# Interface of a minibinder against a Treponema pedis DUF6973 protein

The starting design was an 80-residue helical minibinder that rested its second and third helices against a DUF6973 domain-containing protein from Treponema pedis.

Target sequence: MKRDEGSERGAFRHALWQSIIASKDGFSVATDIGNGHDKDILKMNKPPYADLESADAFAEQLNNIIGRGIGLDNTNASPSELAKMVLDEFHTNGLFTVTKNEDGSYGAQYTRLSKEEYDYAIGILNKLNEKGLINK

Starting binder: MRRSEIARRLLREFREAPGEPPRELLEEAVDLQREAAVRYRGVRILQREALKEFAETGDLKRAIITFLERAIRALEEAGD

Backbone model:
Amino acid sequence: MKRDEGSERGAFRHALWQSIIASKDGFSVATDIGNGHDKDILKMNKPPYADLESADAFAEQLNNIIGRGIGLDNTNASPSELAKMVLDEFHTNGLFTVTKNEDGSYGAQYTRLSKEEYDYAIGILNKLNEKGLINK
Amino acid sequence: MRRSEIARRLLREFREAPGEPPRELLEEAVDLQREAAVRYRGVRILQREALKEFAETGDLKRAIITFLERAIRALEEAGD
């Protein structure tokens, strides 16, 4: 829970959320709802950041943009289908996570899930689907 | 107006702007990027590359210029 800021789990969650909104309600709605107006990046201080929270907010905006693209490509897809697609994206191309620089500042980095992490996450998703815990 | 034509104008203006570009110019570039990325997966790939450059360098102007240079080619190939 305390580790979700800037984490891989946090990155996945934000990309998935935005993909679901964009898939169902369209790109403009997802942008408006996610506090992720693309122009809000223009208001943020540029990296590096003094604290984790600021770097996490930056990474979230970047991951929201990626998730919107996935949702746009997959109109009315189920949350389970979108979760798979976001994991595929995370493994293949990456999402943004927070890194701590040598000088103690924070930045965002484009991070890919390893095959091992991907397989583990896919396994969890499959178990949740079998139990009917995520979508219908 | 074709998005490639808008992109060419923006690229020229970004290259000519001394220092930090005006806020309005930045917003136009973001609007173009958003609209093109909606329509073209190839542009979305270029968008992700630009975001990576910005995250790594902190240089928004450079990232936008790189994006525009590549996006013009993709848009022209698409007939846009």
């Amino acid at each position: 829970m305390k580790r979700d800021e800037g984490s891989e789990r946090g990155a996945f969650r934000h990309a998935l959320w935005q993909s679901i909104i964009a898939s169902k309600d369209g790109f403009s709605v997802a942008t408006d709802i996610g506090n992720g107006h693309d122009k809000d990046i223009l208001k943020m201080n540029k990296p590096p950041y003094a604290d984790l929270e600021s770097a996490d907010a930056f990474a979230e905006q970047l991951n929201n943009i990626i998730g919107r693209g996935i949702g746009l490509d997959n109109t009315n897809a189920s949350p389970s289908e979108l979760a798979k697609m976001v994991l595929d994206e995370f493994h293949t191309n990456g999402l943004f996570t927070v890194t701590k620089n040598e000088d103690g500042s924070y930045g965002a980095q484009y991070t890919r899930l390893s095959k091992e992490e991907y397989d583990y996450a896919i396994g969890i998703l499959n178990k949740l689907n079998e139990k009917g815990l995520i979508n219908k | 107006m074709r998005r490639s034509e808008i992109a060419r104008r923006l690229l020229r203006e970004f290259r000519e702007a001394p220092g930090e570009p005006p806020r309005e110019l930045l917003e136009e570039a973001v609007d173009l990027q958003r609209e093109a990325a909606v329509r073209y997966r190839g542009v979305r790939i270029l968008q992700r590359e630009a975001l990576k450059e910005f995250a790594e360098t902190g240089d928004l102007k450079r990232a936008i210029i790189t994006f525009l240079e590549r996006a013009i080619r993709a848009l022209e190939e698409a007939g846009d």

On binder helix 2, R23, L26 and V30 gathered around target L42, D31 formed a salt bridge with target K39, and V38 touched target F27. On helix 3, L51, F54 and A55 covered a hydrophobic surface including target F58, I65 and F96, while arginines paired with target D73 and E89. All structures and binding effects here were predicted from computed models, and none was measured.

## Helix 2 and the middle of helix 3

With R23->M + V30->Q, binding to the target was predicted to improve. Binder M23 only grazed target L42, but it removed a positive charge near target K43. Binder Q30 hydrogen-bonded to target D40, while binder D31 lost its salt bridge. Either reduced repulsion or the new bond may have helped. This mutant became the reference, the best design so far and the basis for further mutations.

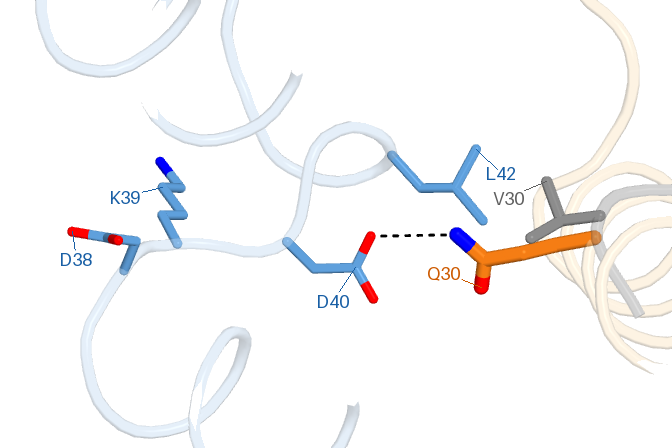
V30->Q beside target D38, K39, D40 and L42, with the old side chain gray, the new one orange and target residues blue. These views use one predicted model apiece and draw its polar contacts as dashes; the text counts only contacts that most of the models share.

For Q47->Y, no real effect on affinity was expected. The tyrosine lay against target I65 as the glutamine had, so the ring apparently added little. Binder L60 replaced L26 as a contact for target L42, and the mutation was not kept.

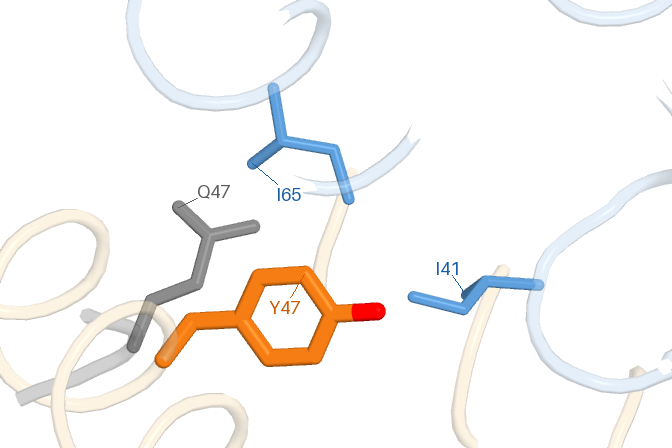
Q47->Y beside target I41 and I65.

The binder bearing R41->K + L51->A underperformed the reference in the predictions. The lysine did not keep the salt bridge to target D73. The alanine scarcely reached target L62 and no longer met I65, probably leaving hydrophobic surface poorly covered. Either loss could have mattered.

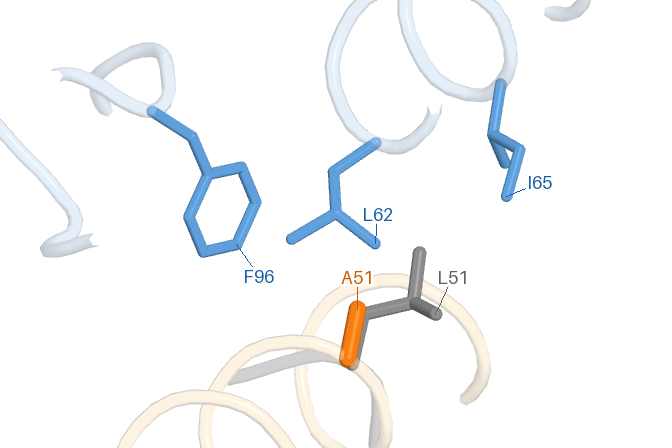
L51->A with target L62, I65 and F96.

In the E20->P + R44->M mutant, predicted recognition of the target was far poorer. Binder loop residue E20 had paired with target K46, and binder R44 with target D73. Neither replacement carries a charge, and proline also restricts the backbone, but the mutant could not be placed reliably enough to establish a cause.

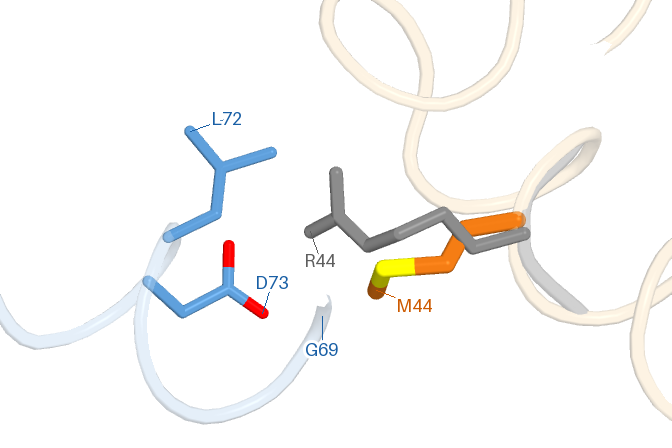
R44->M laid onto the reference pose, near target G69, L72 and D73.

## The end of helix 3 and the charged contacts

Making F54->Y was expected to improve binding. Both rings, near the end of helix 3, sat against target K46, P47 and F58. The added hydroxyl may suit the polar edge of this patch, though the unchanged contacts did not explain the gain. The mutant became the reference.

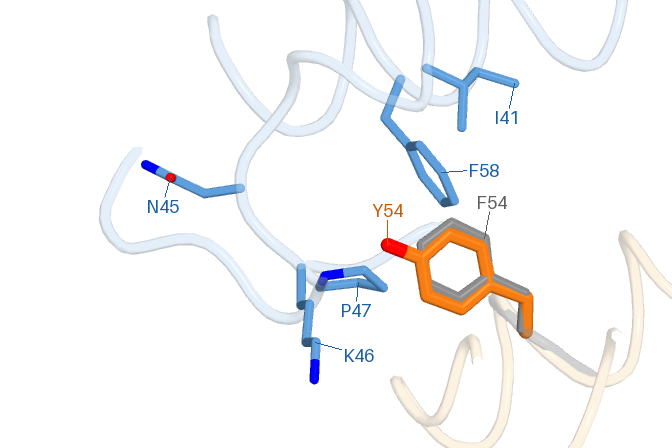
F54->Y among target I41, N45, K46, P47 and F58.

The predicted effect of E20->K + L26->F + R34->K on affinity was detrimental. Reversing the charge at binder position 20 removed the salt bridge to target K46, and K34 on helix 2 lost the one arginine had made to target D40. Binder F26 still met target L42, so the lost charge pairs seemed the likelier cause.

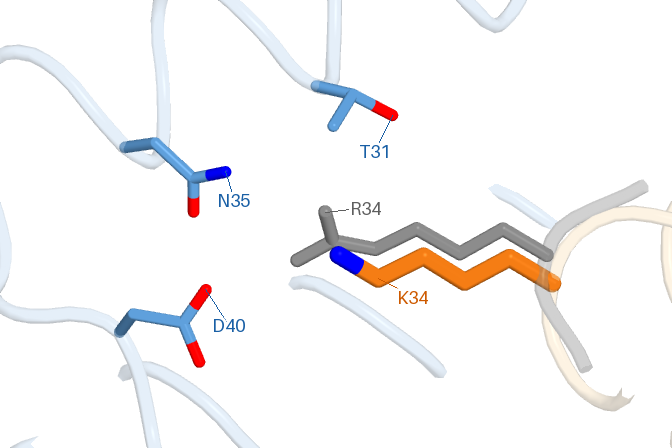
R34->K near target T31, N35 and D40.

The binder bearing E53->R was predicted to perform like the reference, which stayed in place. Neither side chain at this helix 3 position made a lasting target contact, which probably explains why a charge reversal was tolerated.

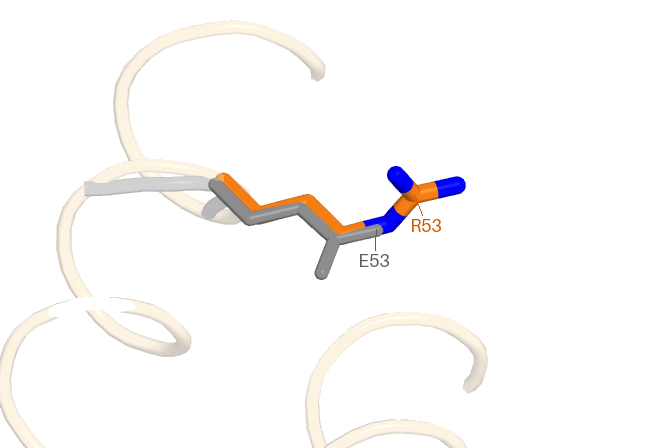
E53->R, with no target residue close enough to draw.

In the M23->R + Q30->V + Q47->K mutant, modelled recognition was poorer. Two starting residues returned, along with the salt bridge from binder D31 to target K39, and binder K47 paired with target D38 instead of touching I65. However, binder positions 30 and 34 lost their bonds to target D40, and packing against target F27 and I66 was reduced. The added salt bridges apparently did not compensate.

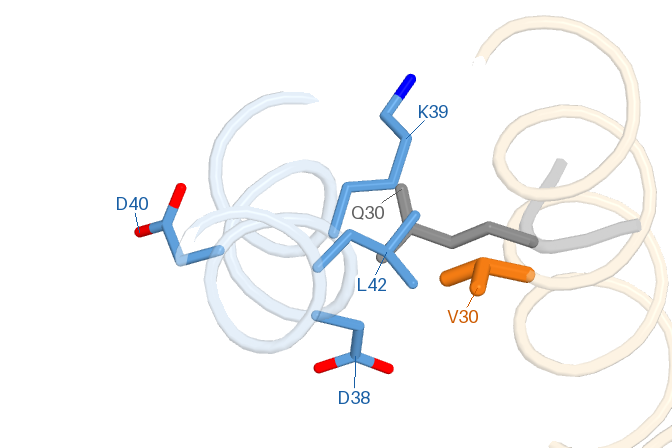
Q30->V beside target D38, K39, D40 and L42.

## The aromatic patches and the periphery

With V38->I + A55->R, binding was expected to be severely compromised. Binder V38 had touched target F27, and binder A55 had nestled among target F58, F96 and A108. No dependable pose emerged. A long, charged arginine plausibly did not fit the alanine's nonpolar site, although the isoleucine may have contributed.

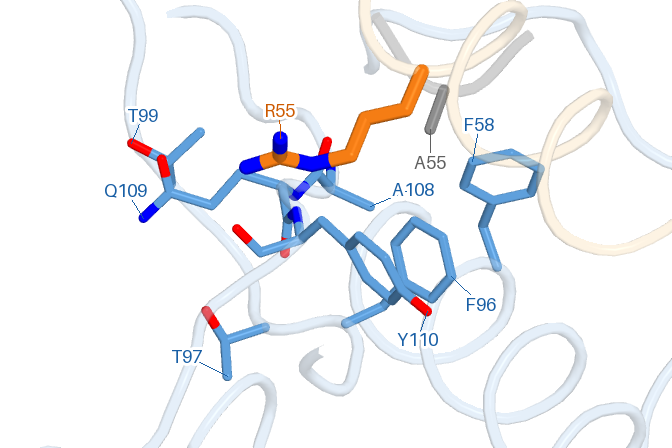
A55->R laid onto the reference pose, near target F58, F96, A108 and Y110.

Little effect on affinity was expected from E20->Q + R34->E + R48->V, and the reference was retained. Salt bridges to target K46, D40 and E89 disappeared, as did the contact between binder A55 and target F96. Binder V48 kept the packing against target I66 and Y110, but the contacts did not explain why the losses cost so little.

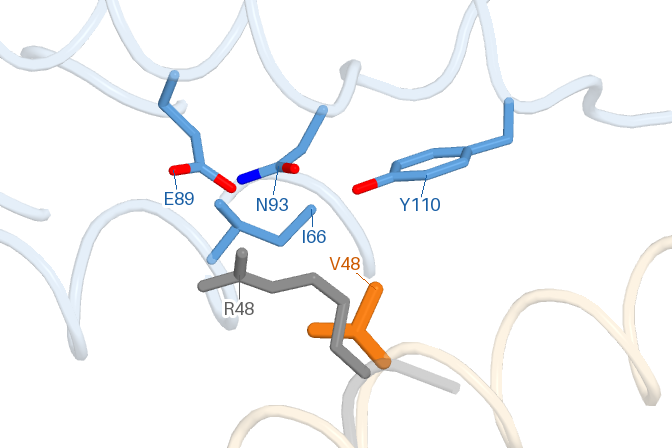
R48->V with target I66, E89, N93 and Y110.

The binder bearing S4->R roughly matched the reference in the predictions. This helix 1 position had no persistent target contact as either serine or arginine, and the mutation was not carried forward.

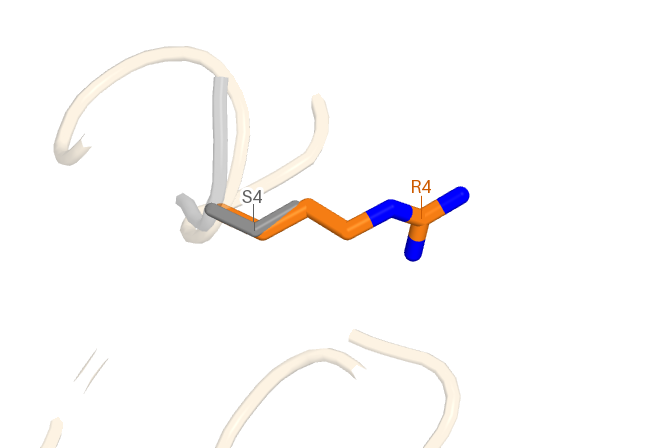
S4->R, with no target residue within drawing range.

In the Q47->D + K52->L + Y54->L mutant, computed recognition was much poorer. Binder D47 lost touch with target I65, while binder L52 still leaned on target Y110. Binder L54 left target K46, P47 and F58 for L62, suggesting that leucine could not stand in for the flat ring. Helix 2 also exchanged several contacts and lost its bonds to target D40, so no single cause was clear.

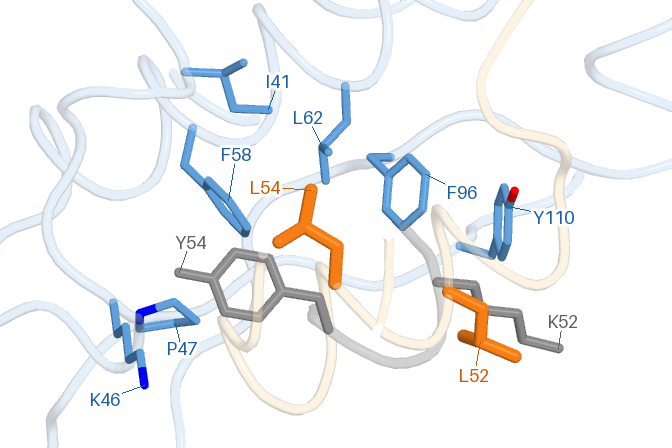
Y54->L and K52->L with target K46, P47, F58, L62 and Y110.

## The face of helix 2 and the start of helix 3

Introducing Q30->V + G42->P + I45->M was predicted to strengthen binding. Binder V30 traded the hydrogen bond to target D40 for packing against D38 and K39, and binder E27 and D31 re-engaged target K39. Binder P42 made no stable contact but may have stiffened the start of helix 3, while M45 just brushed target N93. Valine had also appeared in a poorer mutant, so it could not take sole credit. All three mutations entered the reference.

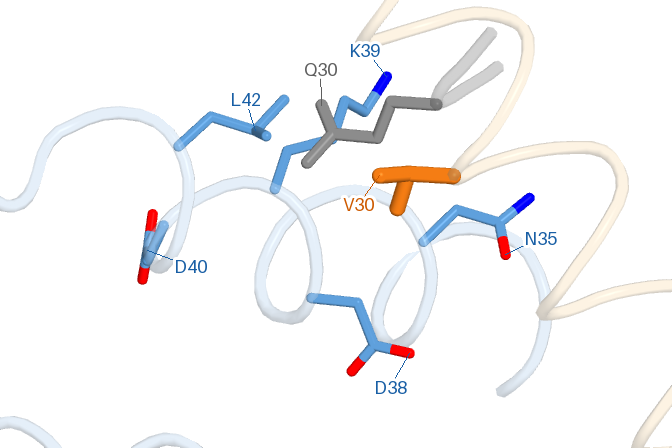
Q30->V with target N35, D38, K39, D40 and L42.

The computed effect of E27->D + D31->Y + R39->I on affinity was strongly detrimental. Binder E27 and D31 had both held target K39, and binder R39 had grazed target F27. None of the replacements kept a steady contact, and binder M23 and L26 came away from target L42. The acidic pair may have helped seat this stretch of helix 2.

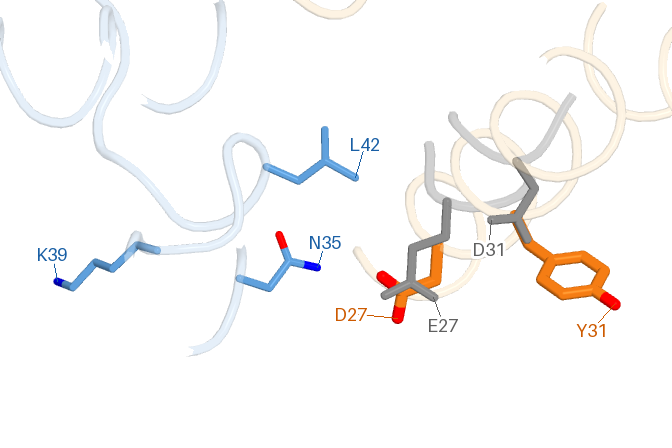
D31->Y and E27->D near target N35, K39 and L42.

## The C-terminal ends of both contact helices

The binder bearing Y54->F + A55->W + G58->I was predicted to fall far short of the reference. Binder Y54 and A55 had shared target F58, and loop residue G58 of the binder had skimmed target K46 and P47. The mutant's placement was uncertain. Crowding by tryptophan was plausible, but could not be separated from the other mutations.

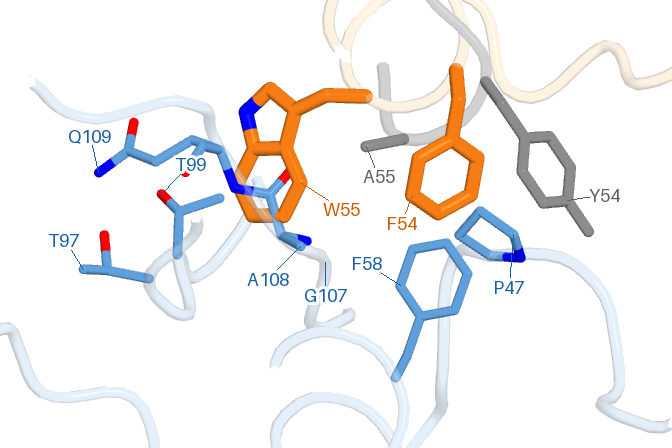
A55->W and Y54->F laid onto the reference pose, near target P47, F58 and A108.

In the R34->A + V38->T mutant, recognition was predicted to be poorer. In the reference, binder R34 paired with target D38, touched target N35 and L72, and hydrogen-bonded to the backbone of target I65. Alanine offered only packing against target N35 and D38, while the more polar binder T38 left target F27 for T31. Either change could have loosened the end of helix 2.

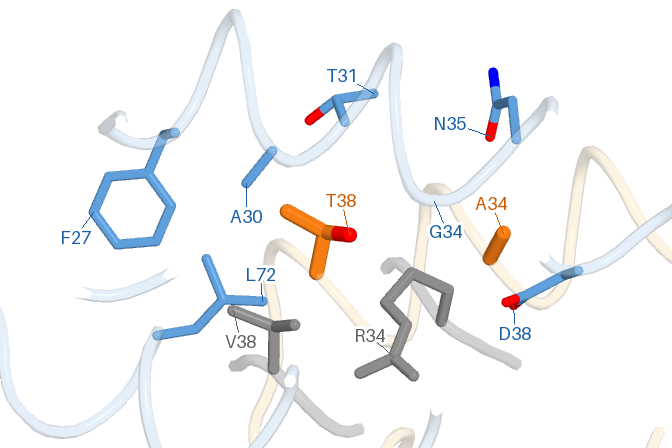
R34->A and V38->T with target F27, T31, N35, D38 and L72.

With Y54->F alone, binding was expected to be greatly compromised. Phenylalanine kept target P47 and F58 and added I41 and K46, yet binder R34 lost its salt bridge to target D38 and its contact with L72, and binder L51 lost target I66. The hydroxyl may have influenced how the whole binder sat, although no hydrogen bond to it was identified.

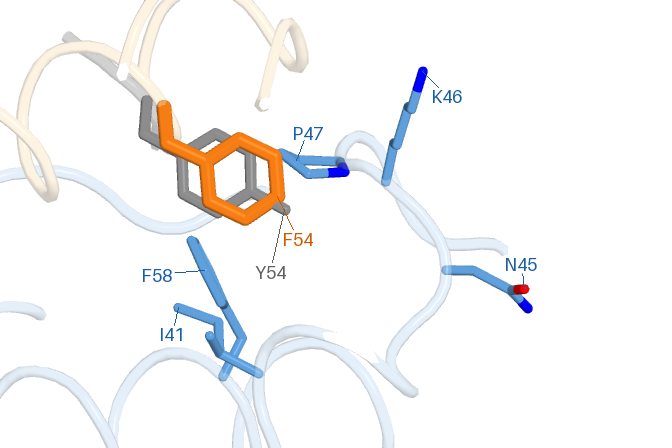
Y54->F among target I41, N45, K46, P47 and F58.

## The whole interface

The best design carried R23->M + G42->P + I45->M + F54->Y, with position 30 back at valine. It was predicted to bind far better than the starting design, with a confidently modelled interface.

Final binder: MRRSEIARRLLREFREAPGEPPMELLEEAVDLQREAAVRYRPVRMLQREALKEYAETGDLKRAIITFLERAIRALEEAGD

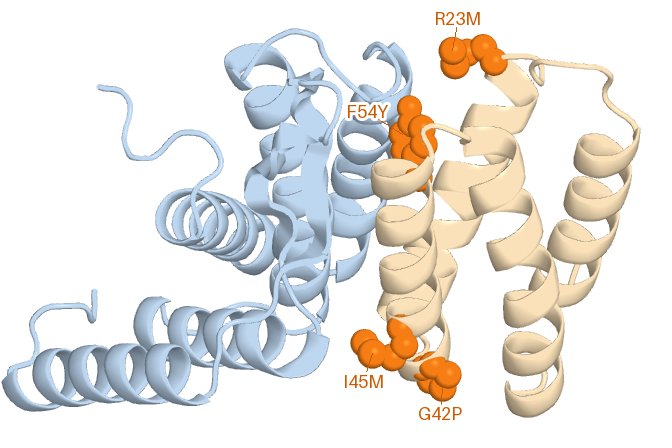
The final complex, with the target pale blue, the binder pale orange and side chains that differ from the start as orange spheres.

The predictions most clearly favored tyrosine at binder position 54, against target P47 and F58, where it beat phenylalanine in both directions of a single exchange. Other preferences were inferred from combined mutations. On helix 3, these were a small A55 against target F58, F96 and A108, a larger hydrophobic L51 over target I65, I66 and F96, and a positive R44 opposite target D73.

On helix 2, the predictions favored nonpolar M23, L26 and V30 around target L42, acidic E27 and D31 beside target K39, a long, positive R34 reaching target D38, and nonpolar V38 against target F27 and L72. They argued against bulky residues at binder position 55, trimming positions 51 or 54, and disturbing the acidic pair on helix 2.